A binder for this SAM-dependent methyltransferase from Lactobacillaceae has to cover a largely helical surface where methionine and isoleucine side chains lie among acidic and basic ones. The chemical problem is to bury the nonpolar groups without leaving the nearby charges short of partners. All structures and binding changes described here come from a prediction model, and none is measured.

The target sequence is MNDNKLIKSNQRVKAHGEVFTPVEIVDFMVEQPEIDEELNSLTATFFEPAAGEGAFLTELLKRKMQVAMRQSKSKKQYDENVLLALMSLYGVELLQDNVEMLVMNMIITFKSIYEQTMASVFSEKPTNAVLQSAKTIIMANMVQGNTLTKLNDKGEALLFSECN

The starting binder, a 67-residue minibinder, is MFPLEIDPELLARYAELEARVLAEYKKQPPGAPFSPELEAVLDESSEVYQEVQRQWDAIIEAARARR

A model of the two together, with the target as the first chain:
Amino acid sequence: MNDNKLIKSNQRVKAHGEVFTPVEIVDFMVEQPEIDEELNSLTATFFEPAAGEGAFLTELLKRKMQVAMRQSKSKKQYDENVLLALMSLYGVELLQDNVEMLVMNMIITFKSIYEQTMASVFSEKPTNAVLQSAKTIIMANMVQGNTLTKLNDKGEALLFSECN
Amino acid sequence: MFPLEIDPELLARYAELEARVLAEYKKQPPGAPFSPELEAVLDESSEVYQEVQRQWDAIIEAARARR
């Protein structure tokens, strides 16, 4: 019996079910210099071709929103910078049910961090238009599709600026 | 030093909220504004998420300190 494999699988199941970043994903990110560079860049585009329910993308979002906070001296700057950060993230997921969960997990993550930072760092109320824009951006950037064929289930092309 | 684990009751609550979020999202007509019911469950989910994430960050920090 492989006890190490069993224990690790149980921890991942609990963490993955609620869009939590497993230790393995965090370790992967720190081992990849190109991803670390993208994590510290507000606008560098990241495309996730097998997004699942969004464990990796929500961690990217969290870290990019921290960059946005550090680069912002005001509510107005933070509003602009968090939307730029969000616009940089793209995901493709084959299974429609997983895409729906991906979208919701990204919205929950964005809303939670945005509202907490606005209150705790800027002592301001959130801007409702930013929250509505975030929903629109996420629903546009997180799409159902097959990365190998570059088509969705309706046979429509997946149109991303970096997809070639 | 052992890594912390997320409170199982908190995880169960968040999992229940995720199921409710998904159920409400599936009711949304394409392009329509989110219903008051969906907005309410998203509000609750984002509050619970803050505590789940705080506990998860502690686990990650403990794992990094072990290296």
């Amino acid at each position: 019996m492989n006890d190490n494999k069993l224990i690790k699988s149980n921890q991942r199941v609990k963490a993955h079910g609620e869009v939590f970043t497993p230790v393995e994903i965090v370790d992967f990110m720190v081992e990849q210099p190109e991803i670390d560079e993208e994590l510290n860049s507000l606008t560098a585009t990241f495309f996730e071709p097998a997004a699942g329910e969004g464990a990796f993308l929500t961690e990217l979002l969290k870290r990019k929103m921290q960059v946005a906070m550090r680069q912002s001296k005001s509510k107005k700057q933070y509003d602009e910078n968090v939307l730029l950060a969000l616009m940089s993230l793209y995901g493709v997921e084959l299974l429609q049910d997983n895409v729906e969960m991906l979208v919701m997990n990204m919205i929950i993550t964005f809303k939670s961090i945005y509202e907490q930072t606005m209150a705790s760092v800027f002592s301001e109320k959130p801007t409702n238009a930013v929250l509505q824009s975030a929903k629109t951006i996420i629903m546009a950037n997180m799409v159902q599709g097959n990365t190998l064929t570059k088509l969705n289930d309706k046979g429509e092309a997946l149109l991303f600026s970096e997809c070639n | 030093m052992f890594p912390l684990e997320i409170d199982p009751e908190l995880l169960a609550r968040y999992a229940e909220l995720e199921a409710r979020v998904l159920a409400e999202y599936k009711k949304q007509p394409p392009g329509a504004p989110f219903s008051p019911e969906l907005e309410a469950v998203l509000d609750e989910s984002s509050e619970v998420y803050q505590e789940v994430q705080r506990q998860w960050d502690a686990i990650i920090e403990a794992a990094r300190a072990r290296r």

Two binder helices and the loop between them face the target. The first helix lies across target F20, M101 and M104, the second runs past target I108 and S112 toward P22, and loop residue F34 rests against target I107, K135 and M139. Each round makes replacements in the running best, initially the starting binder, and is compared with it.

The first round changes E to D at position 18, L to A at position 42 and I to Y at position 60. Predicted binding is weaker. The model cannot place this variant reliably, so its contacts are unknown. Binder D18 keeps a negative charge that previously lay near the target's own E18, alanine has little of the bulk that L42 set against target I107 and I108, and tyrosine enlarges the side chain that met target V26. Any of these could contribute.

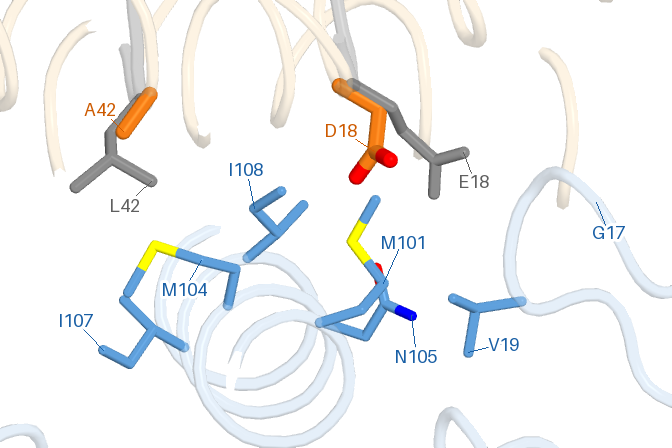
E to D at position 18 and L to A at position 42, laid onto the earlier pose near target M101, I107 and I108, with old side chains gray, new ones orange and target residues blue. Here and below, any dashes link polar atoms that lie close in one sampled model; the discussion ignores those that don't recur across predictions.

Round 2 replaces F with I at position 34 and W with E at position 56, and the pair is strongly disfavored by the calculation. Again no dependable pose emerges. Two aromatic rings disappear together: binder F34 covered target I107, K135 and M139, while W56 lay against target F20, T21 and P22 and hydrogen-bonded to the T21 backbone. This round cannot separate the two losses.

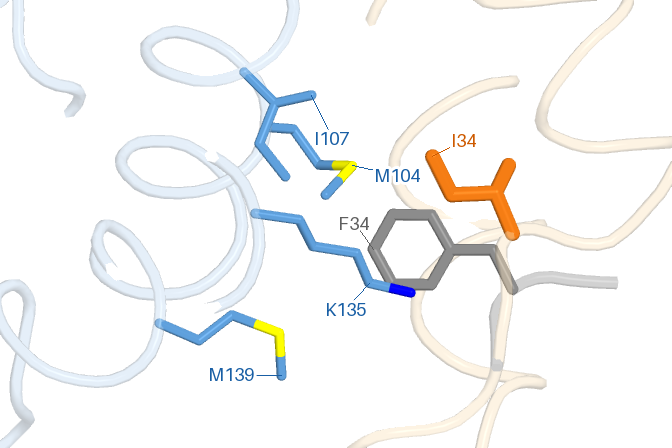
F to I at position 34, with target M104, I107, K135 and M139.

With I to V at position 6 and E to Q at position 18, predicted affinity rises sharply in round 3. Binder Q18 keeps the contact with target M101 and adds a hydrogen bond to N105. An amide is about the size of the acid it replaces but can donate hydrogen bonds, and it removes the likely repulsion from target E18. Binder V6 also reaches target F20, and Q53 gains hydrogen bonds to target K62 and the V19 backbone, so the credit cannot be assigned to one replacement. Both are carried forward.

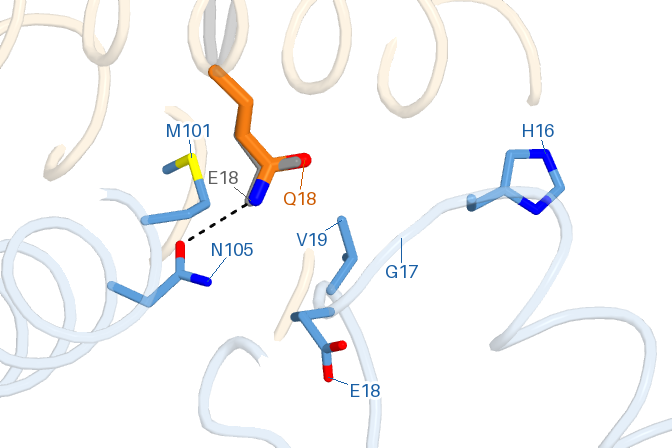
E to Q at position 18, with target E18, M101 and N105.

Round 4 tests E to K at position 5 and R to A at position 67. This variant ranks lower. Position 5 has no consistent contact in either form, whereas alanine gives up the salt bridge from binder R67 to target D27. The contacts of binder Y14 and Q53 with target V19 also vanish, so the missing bridge is only one possible cause.

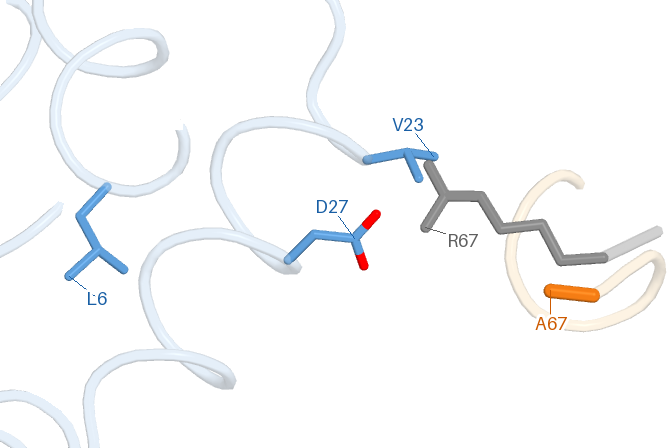
R to A at position 67, with target V23 and D27.

In round 5, A to T at position 15 together with V to S at position 21 is predicted to be beneficial, and both are kept. The local contacts do not explain why: binder position 15 stays clear of the target, and S21 meets target M104 as valine did. Elsewhere, binder Y14 trades target V19 for I108 and I60 gains target P22, while W56 loses target F20.

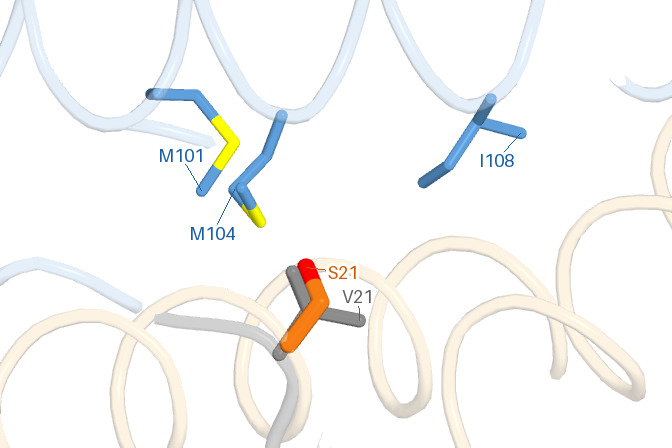
V to S at position 21, with target M101, M104 and I108.

Round 6 combines D to N at position 43, A to E at position 63 and R to K at position 64, and is predicted to be neutral. Binder N43 replaces a salt bridge to target K111 with a hydrogen bond, suggesting that an uncharged partner can serve this lysine. Position 63 loses target V23, and position 64 had only grazed the target. The running best is unchanged.

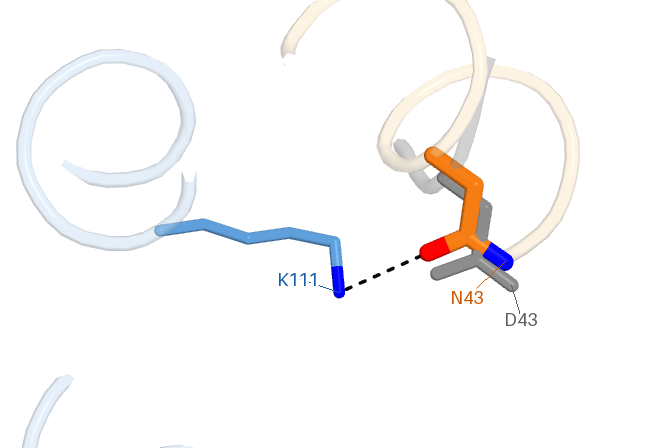
D to N at position 43, with target K111.

Next come F to W at position 34 and L to F at position 42. Predicted binding is much weaker in this seventh round, and the pose is too uncertain to interpret. Both original binder residues contact target I107, so two larger rings may crowd the same patch. Hydrophobic character alone does not appear to be enough here.

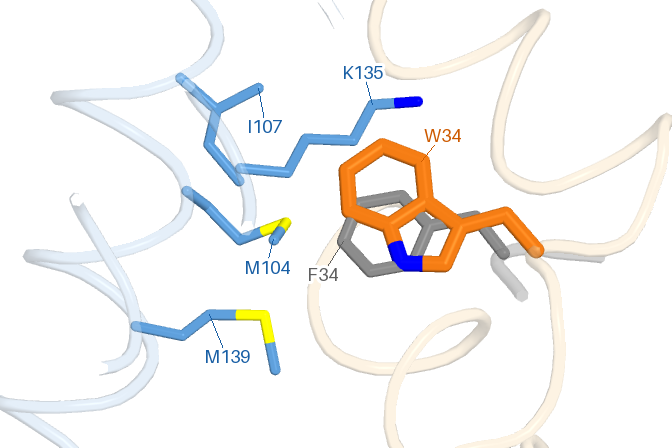
F to W at position 34, laid onto the earlier pose, with target I107, K135 and M139.

Round 8 introduces S to Q at position 45 and Q to M at position 50. The pair is favored by the calculation and joins the running best. Binder Q45 keeps the contact with target I108, while M50 extends from target Q116 to S112 and I113, plausibly because a flexible nonpolar chain suits the isoleucine surface. The pose also shifts, bringing binder V6 and L11 onto target F20 and taking L42 off target I107, which leaves the source of the gain uncertain.

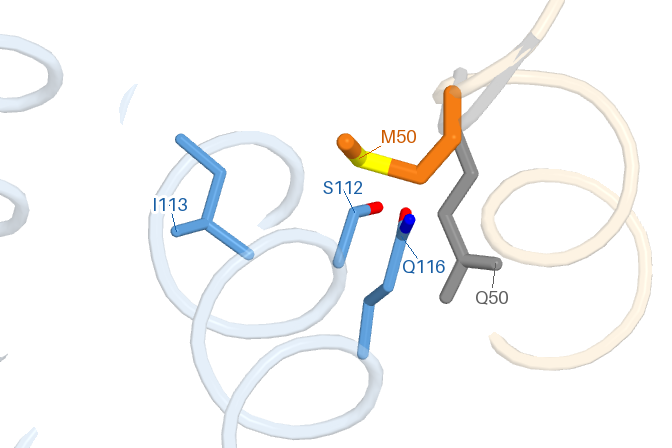
Q to M at position 50, with target S112, I113 and Q116.

In round 9, Y to L at position 25 and R to N at position 67 leave predicted affinity about level, and neither is retained. The binder, however, adopts a different pose. Its Y25 had covered target E100, V103, M104 and M139, whereas L25 meets target P22 and I25. Binder position 67 exchanges its salt bridge with target D27 for a hydrogen bond to E162. The tie therefore says little about whether leucine could do the tyrosine's job.

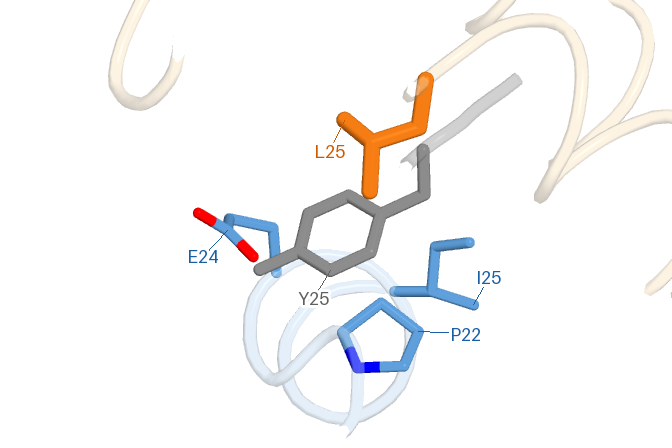
Y to L at position 25, with the old binder laid onto the new pose near target P22, E24 and I25.

Round 10 makes three replacements: V to P at position 6, L to M at position 42 and W to E at position 56. Predicted binding is stronger, and all three are carried forward. In a shifted pose, binder M42 adds target I108 to the M104 and K111 contacts of leucine, perhaps because its unbranched chain adapts to this surface. Binder P6 leaves target F20, E56 trades target F20 and T21 for P22, and D57 forms a salt bridge with target K62. The tryptophan is dispensable in this background, which casts suspicion on the loss of F34 in round 2.

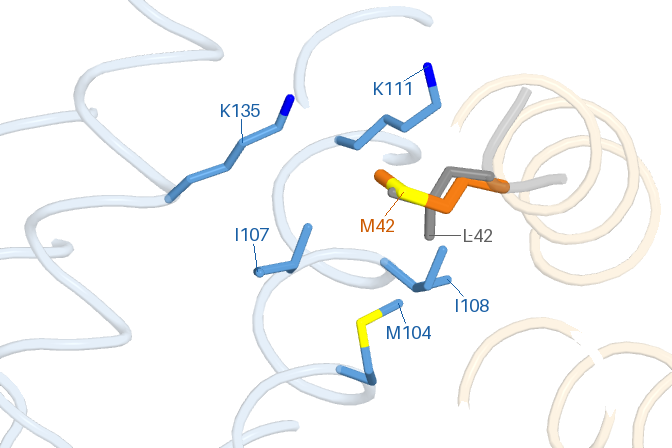
L to M at position 42, with target M104, I108 and K111.

Predicted affinity falls steeply in round 11, with L to K at position 38, E to L at position 39 and A to V at position 63. Leucine cannot maintain the salt bridge from binder E39 to target K135, and K38 brings a charged side chain against the nonpolar target M104. Binder V63 only brushes target E24, whereas alanine contacted V23. As the pose moves, binder M42 loses target M104 and Y25 loses target M139.

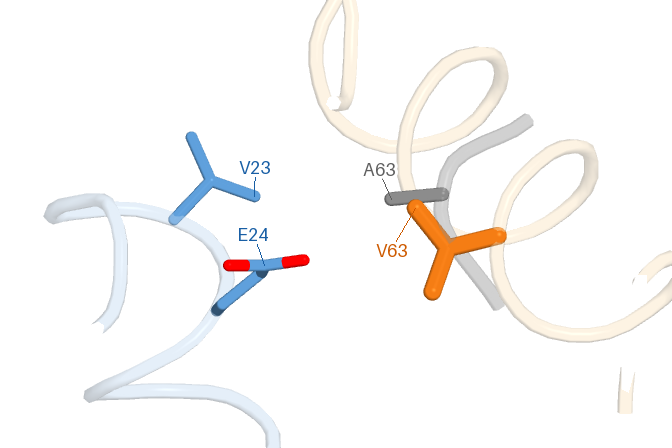
A to V at position 63, with target V23 and E24.

Round 12 changes M to Q at position 42, Y to I at position 49 and R to Y at position 67. The variant ranks far lower. Each new side chain does less in the shifted pose: binder Q42 loses target M104, I49 keeps target I108 but not T109 or S112, and Y67 gives up the bridge to target D27. Thinner coverage of the nonpolar patch is a reasonable, though unisolated, explanation.

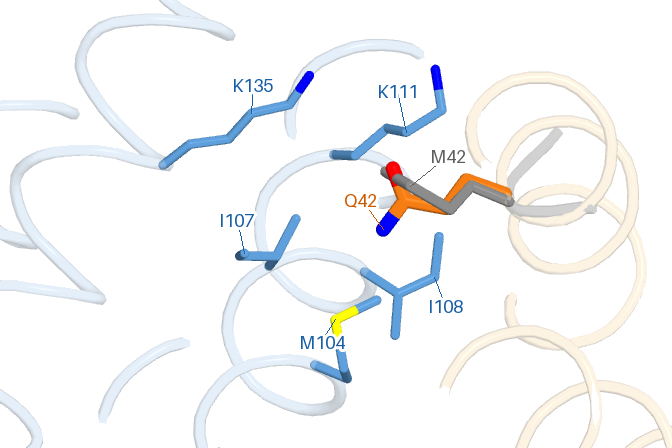
M to Q at position 42, with target M104, I108 and K111.

In round 13, Q to Y at position 18 and L to R at position 22 are predicted to be strongly deleterious. Binder Y18 still lies against target M101 and N105 but lacks the hydrogen bond to N105. Binder R22 keeps only target M101 and forms no salt bridge with the nearby acids. Taken with the earlier variants, this suggests that position 18 suits an uncharged amide better than an acid or a ring.

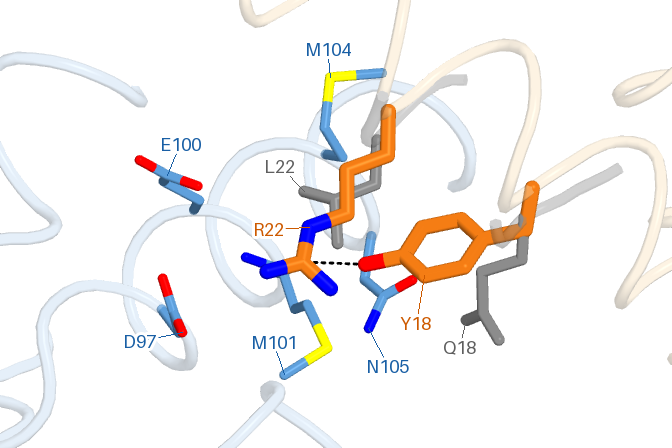
Q to Y at position 18 and L to R at position 22, with target E100, M101 and N105.

Round 14 pairs L to F at position 22 with E to Q at position 56, and predicted binding is essentially unchanged. Binder F22 covers target E100 and M101 just as leucine does. Binder Q56 leaves target P22 for F20 and a hydrogen bond to the T21 backbone, while I60 also loses target P22. Gains and losses may offset each other, and the running best stands.

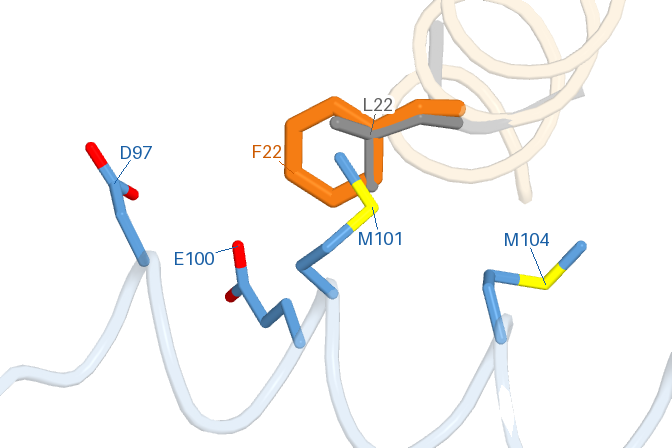
L to F at position 22, with target E100, M101 and M104.

Round 15 tries D to E at position 43, Q to L at position 45 and Y to Q at position 49. The calculation heavily disfavors the set and yields no trustworthy pose. Binder position 43, previously paired with target K111, keeps its charge, and position 45 becomes more hydrophobic where it faced target I108. Removing the Y49 ring from target I108, T109 and S112 is the likeliest cause, by inference, since round 12 also removed it.

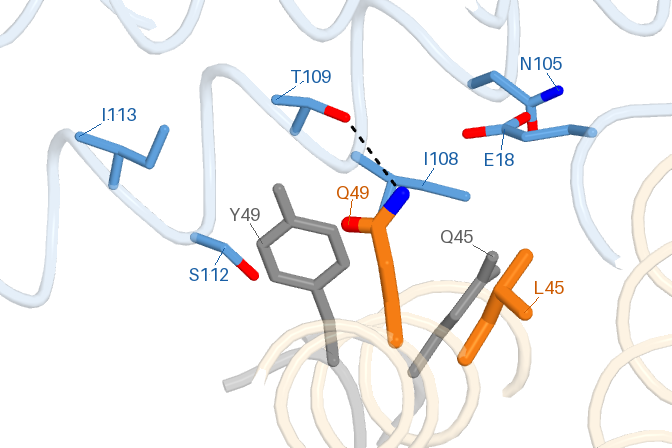
Y to Q at position 49 and Q to L at position 45, with target I108, T109 and S112.

For D to Q at position 43 and I to L at position 60, the predicted effect in round 16 is neutral, and neither is adopted. Binder Q43 hydrogen-bonds to target K111, as asparagine did. Binder L60 loses isoleucine's contacts with target P22, V23 and V26, but new contacts from binder Y14 to target V19 and F20 may compensate.

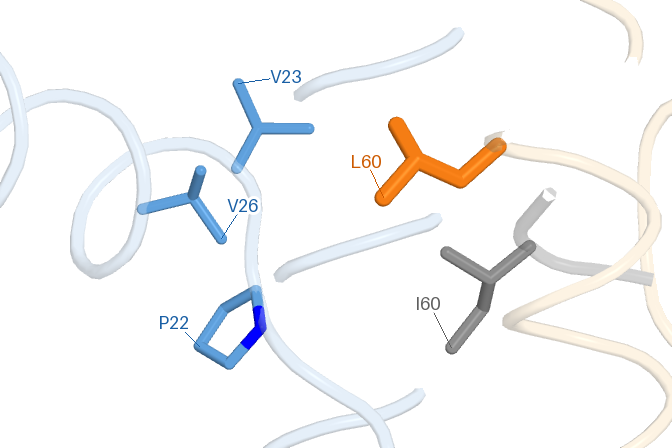
I to L at position 60, with target P22, V23 and V26.

Round 17 uses A to V at position 63 and R to Q at position 64. It ranks about level with the running best, which is retained. Binder V63 skims target V23, and position 64 is marginal to the interface in either form. Valine's tolerance here points to positions 38 and 39 as the more probable cause in round 11.

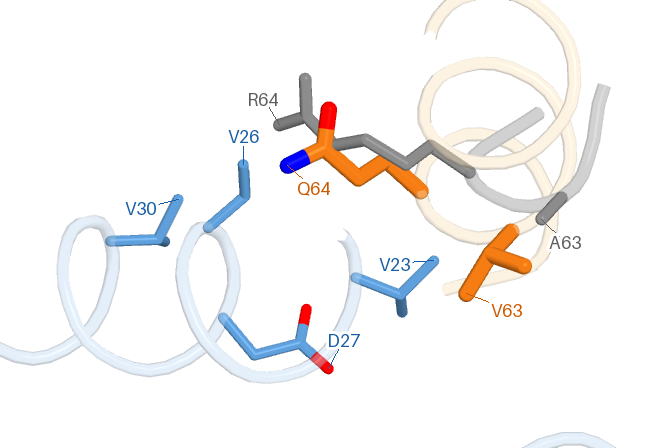
R to Q at position 64 and A to V at position 63, with target V23, V26, D27 and V30.

In round 18, S to Y at position 21 and K to N at position 26 make predicted binding far weaker. The short, neutral N26 loses the salt bridges from binder K26 to target D97 and E100. Binder Y21 makes fuller contact with target M104, but Y25 loses target E100, V103 and M104, as though displaced by the new ring. Lost charge pairing and crowding may both matter.

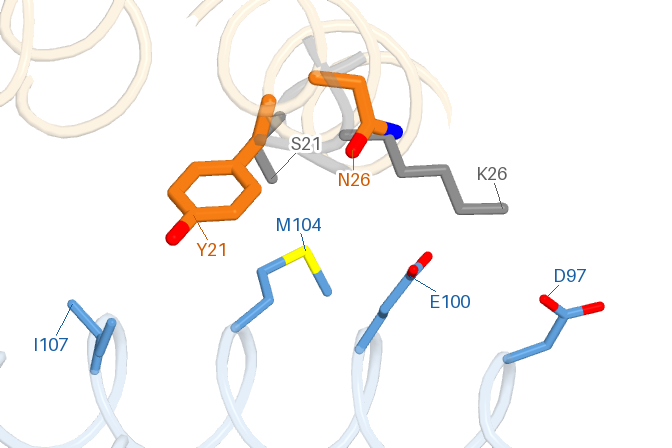
K to N at position 26 and S to Y at position 21, with target D97, E100 and M104.

Round 19 changes L to S at position 22 and E to D at position 39, and predicted affinity falls. Binder S22 loses target E100 and scarcely reaches M101. Binder D39 keeps its charge but no longer bridges to target K135, presumably because it is one methylene shorter.

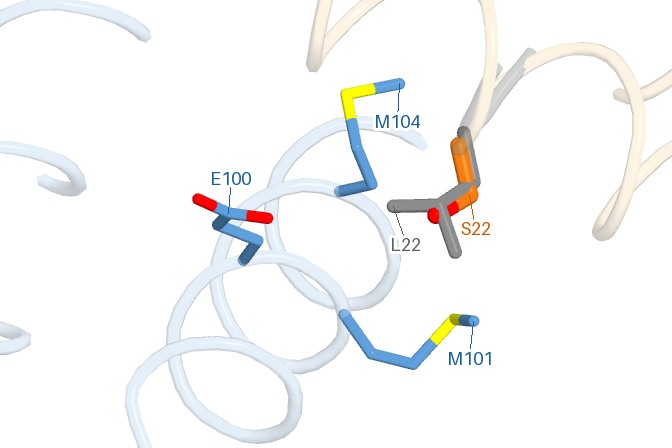
L to S at position 22, with target E100, M101 and M104.

The best design overall comes from round 10. It ranks far above the start, has a confidently predicted interface, and carries P6, T15, Q18, S21, M42, Q45, M50 and E56 as its replacements.

Its sequence is MFPLEPDPELLARYTELQARSLAEYKKQPPGAPFSPELEAVMDEQSEVYMEVQRQEDAIIEAARARR

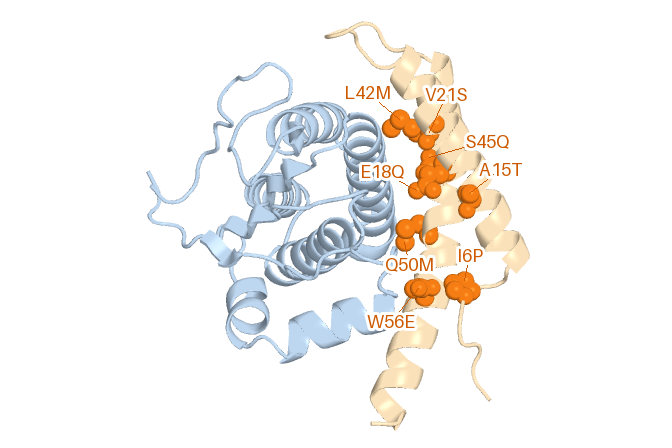
The whole final complex, with the target pale blue, the binder pale orange and side chains that differ from the start as orange spheres.

Because replacements were made in groups, preferences at single positions remain inferences. The predictions favor a binder that covers the target's nonpolar stretch from M101 to I113 with well-fitted side chains: leucine or phenylalanine at binder position 22, tyrosine at 25 and 49, phenylalanine at 34, and flexible methionines at 42 and 50. Around this core, they favor glutamine at binder position 18 for target N105, lysine at 26 for target D97 and E100, and glutamate at 39 for target K135. Aspartate or an amide at binder position 43 suits target K111, while positions 56, 60, 63 and 64 tolerate some change. The calculation tends to disfavor an acid at position 18, larger rings at 18, 21, 34 and 42, small or polar side chains at 22 and 42, loss of the rings at 34 and 49, and replacements that break the salt bridges at 26 and 39.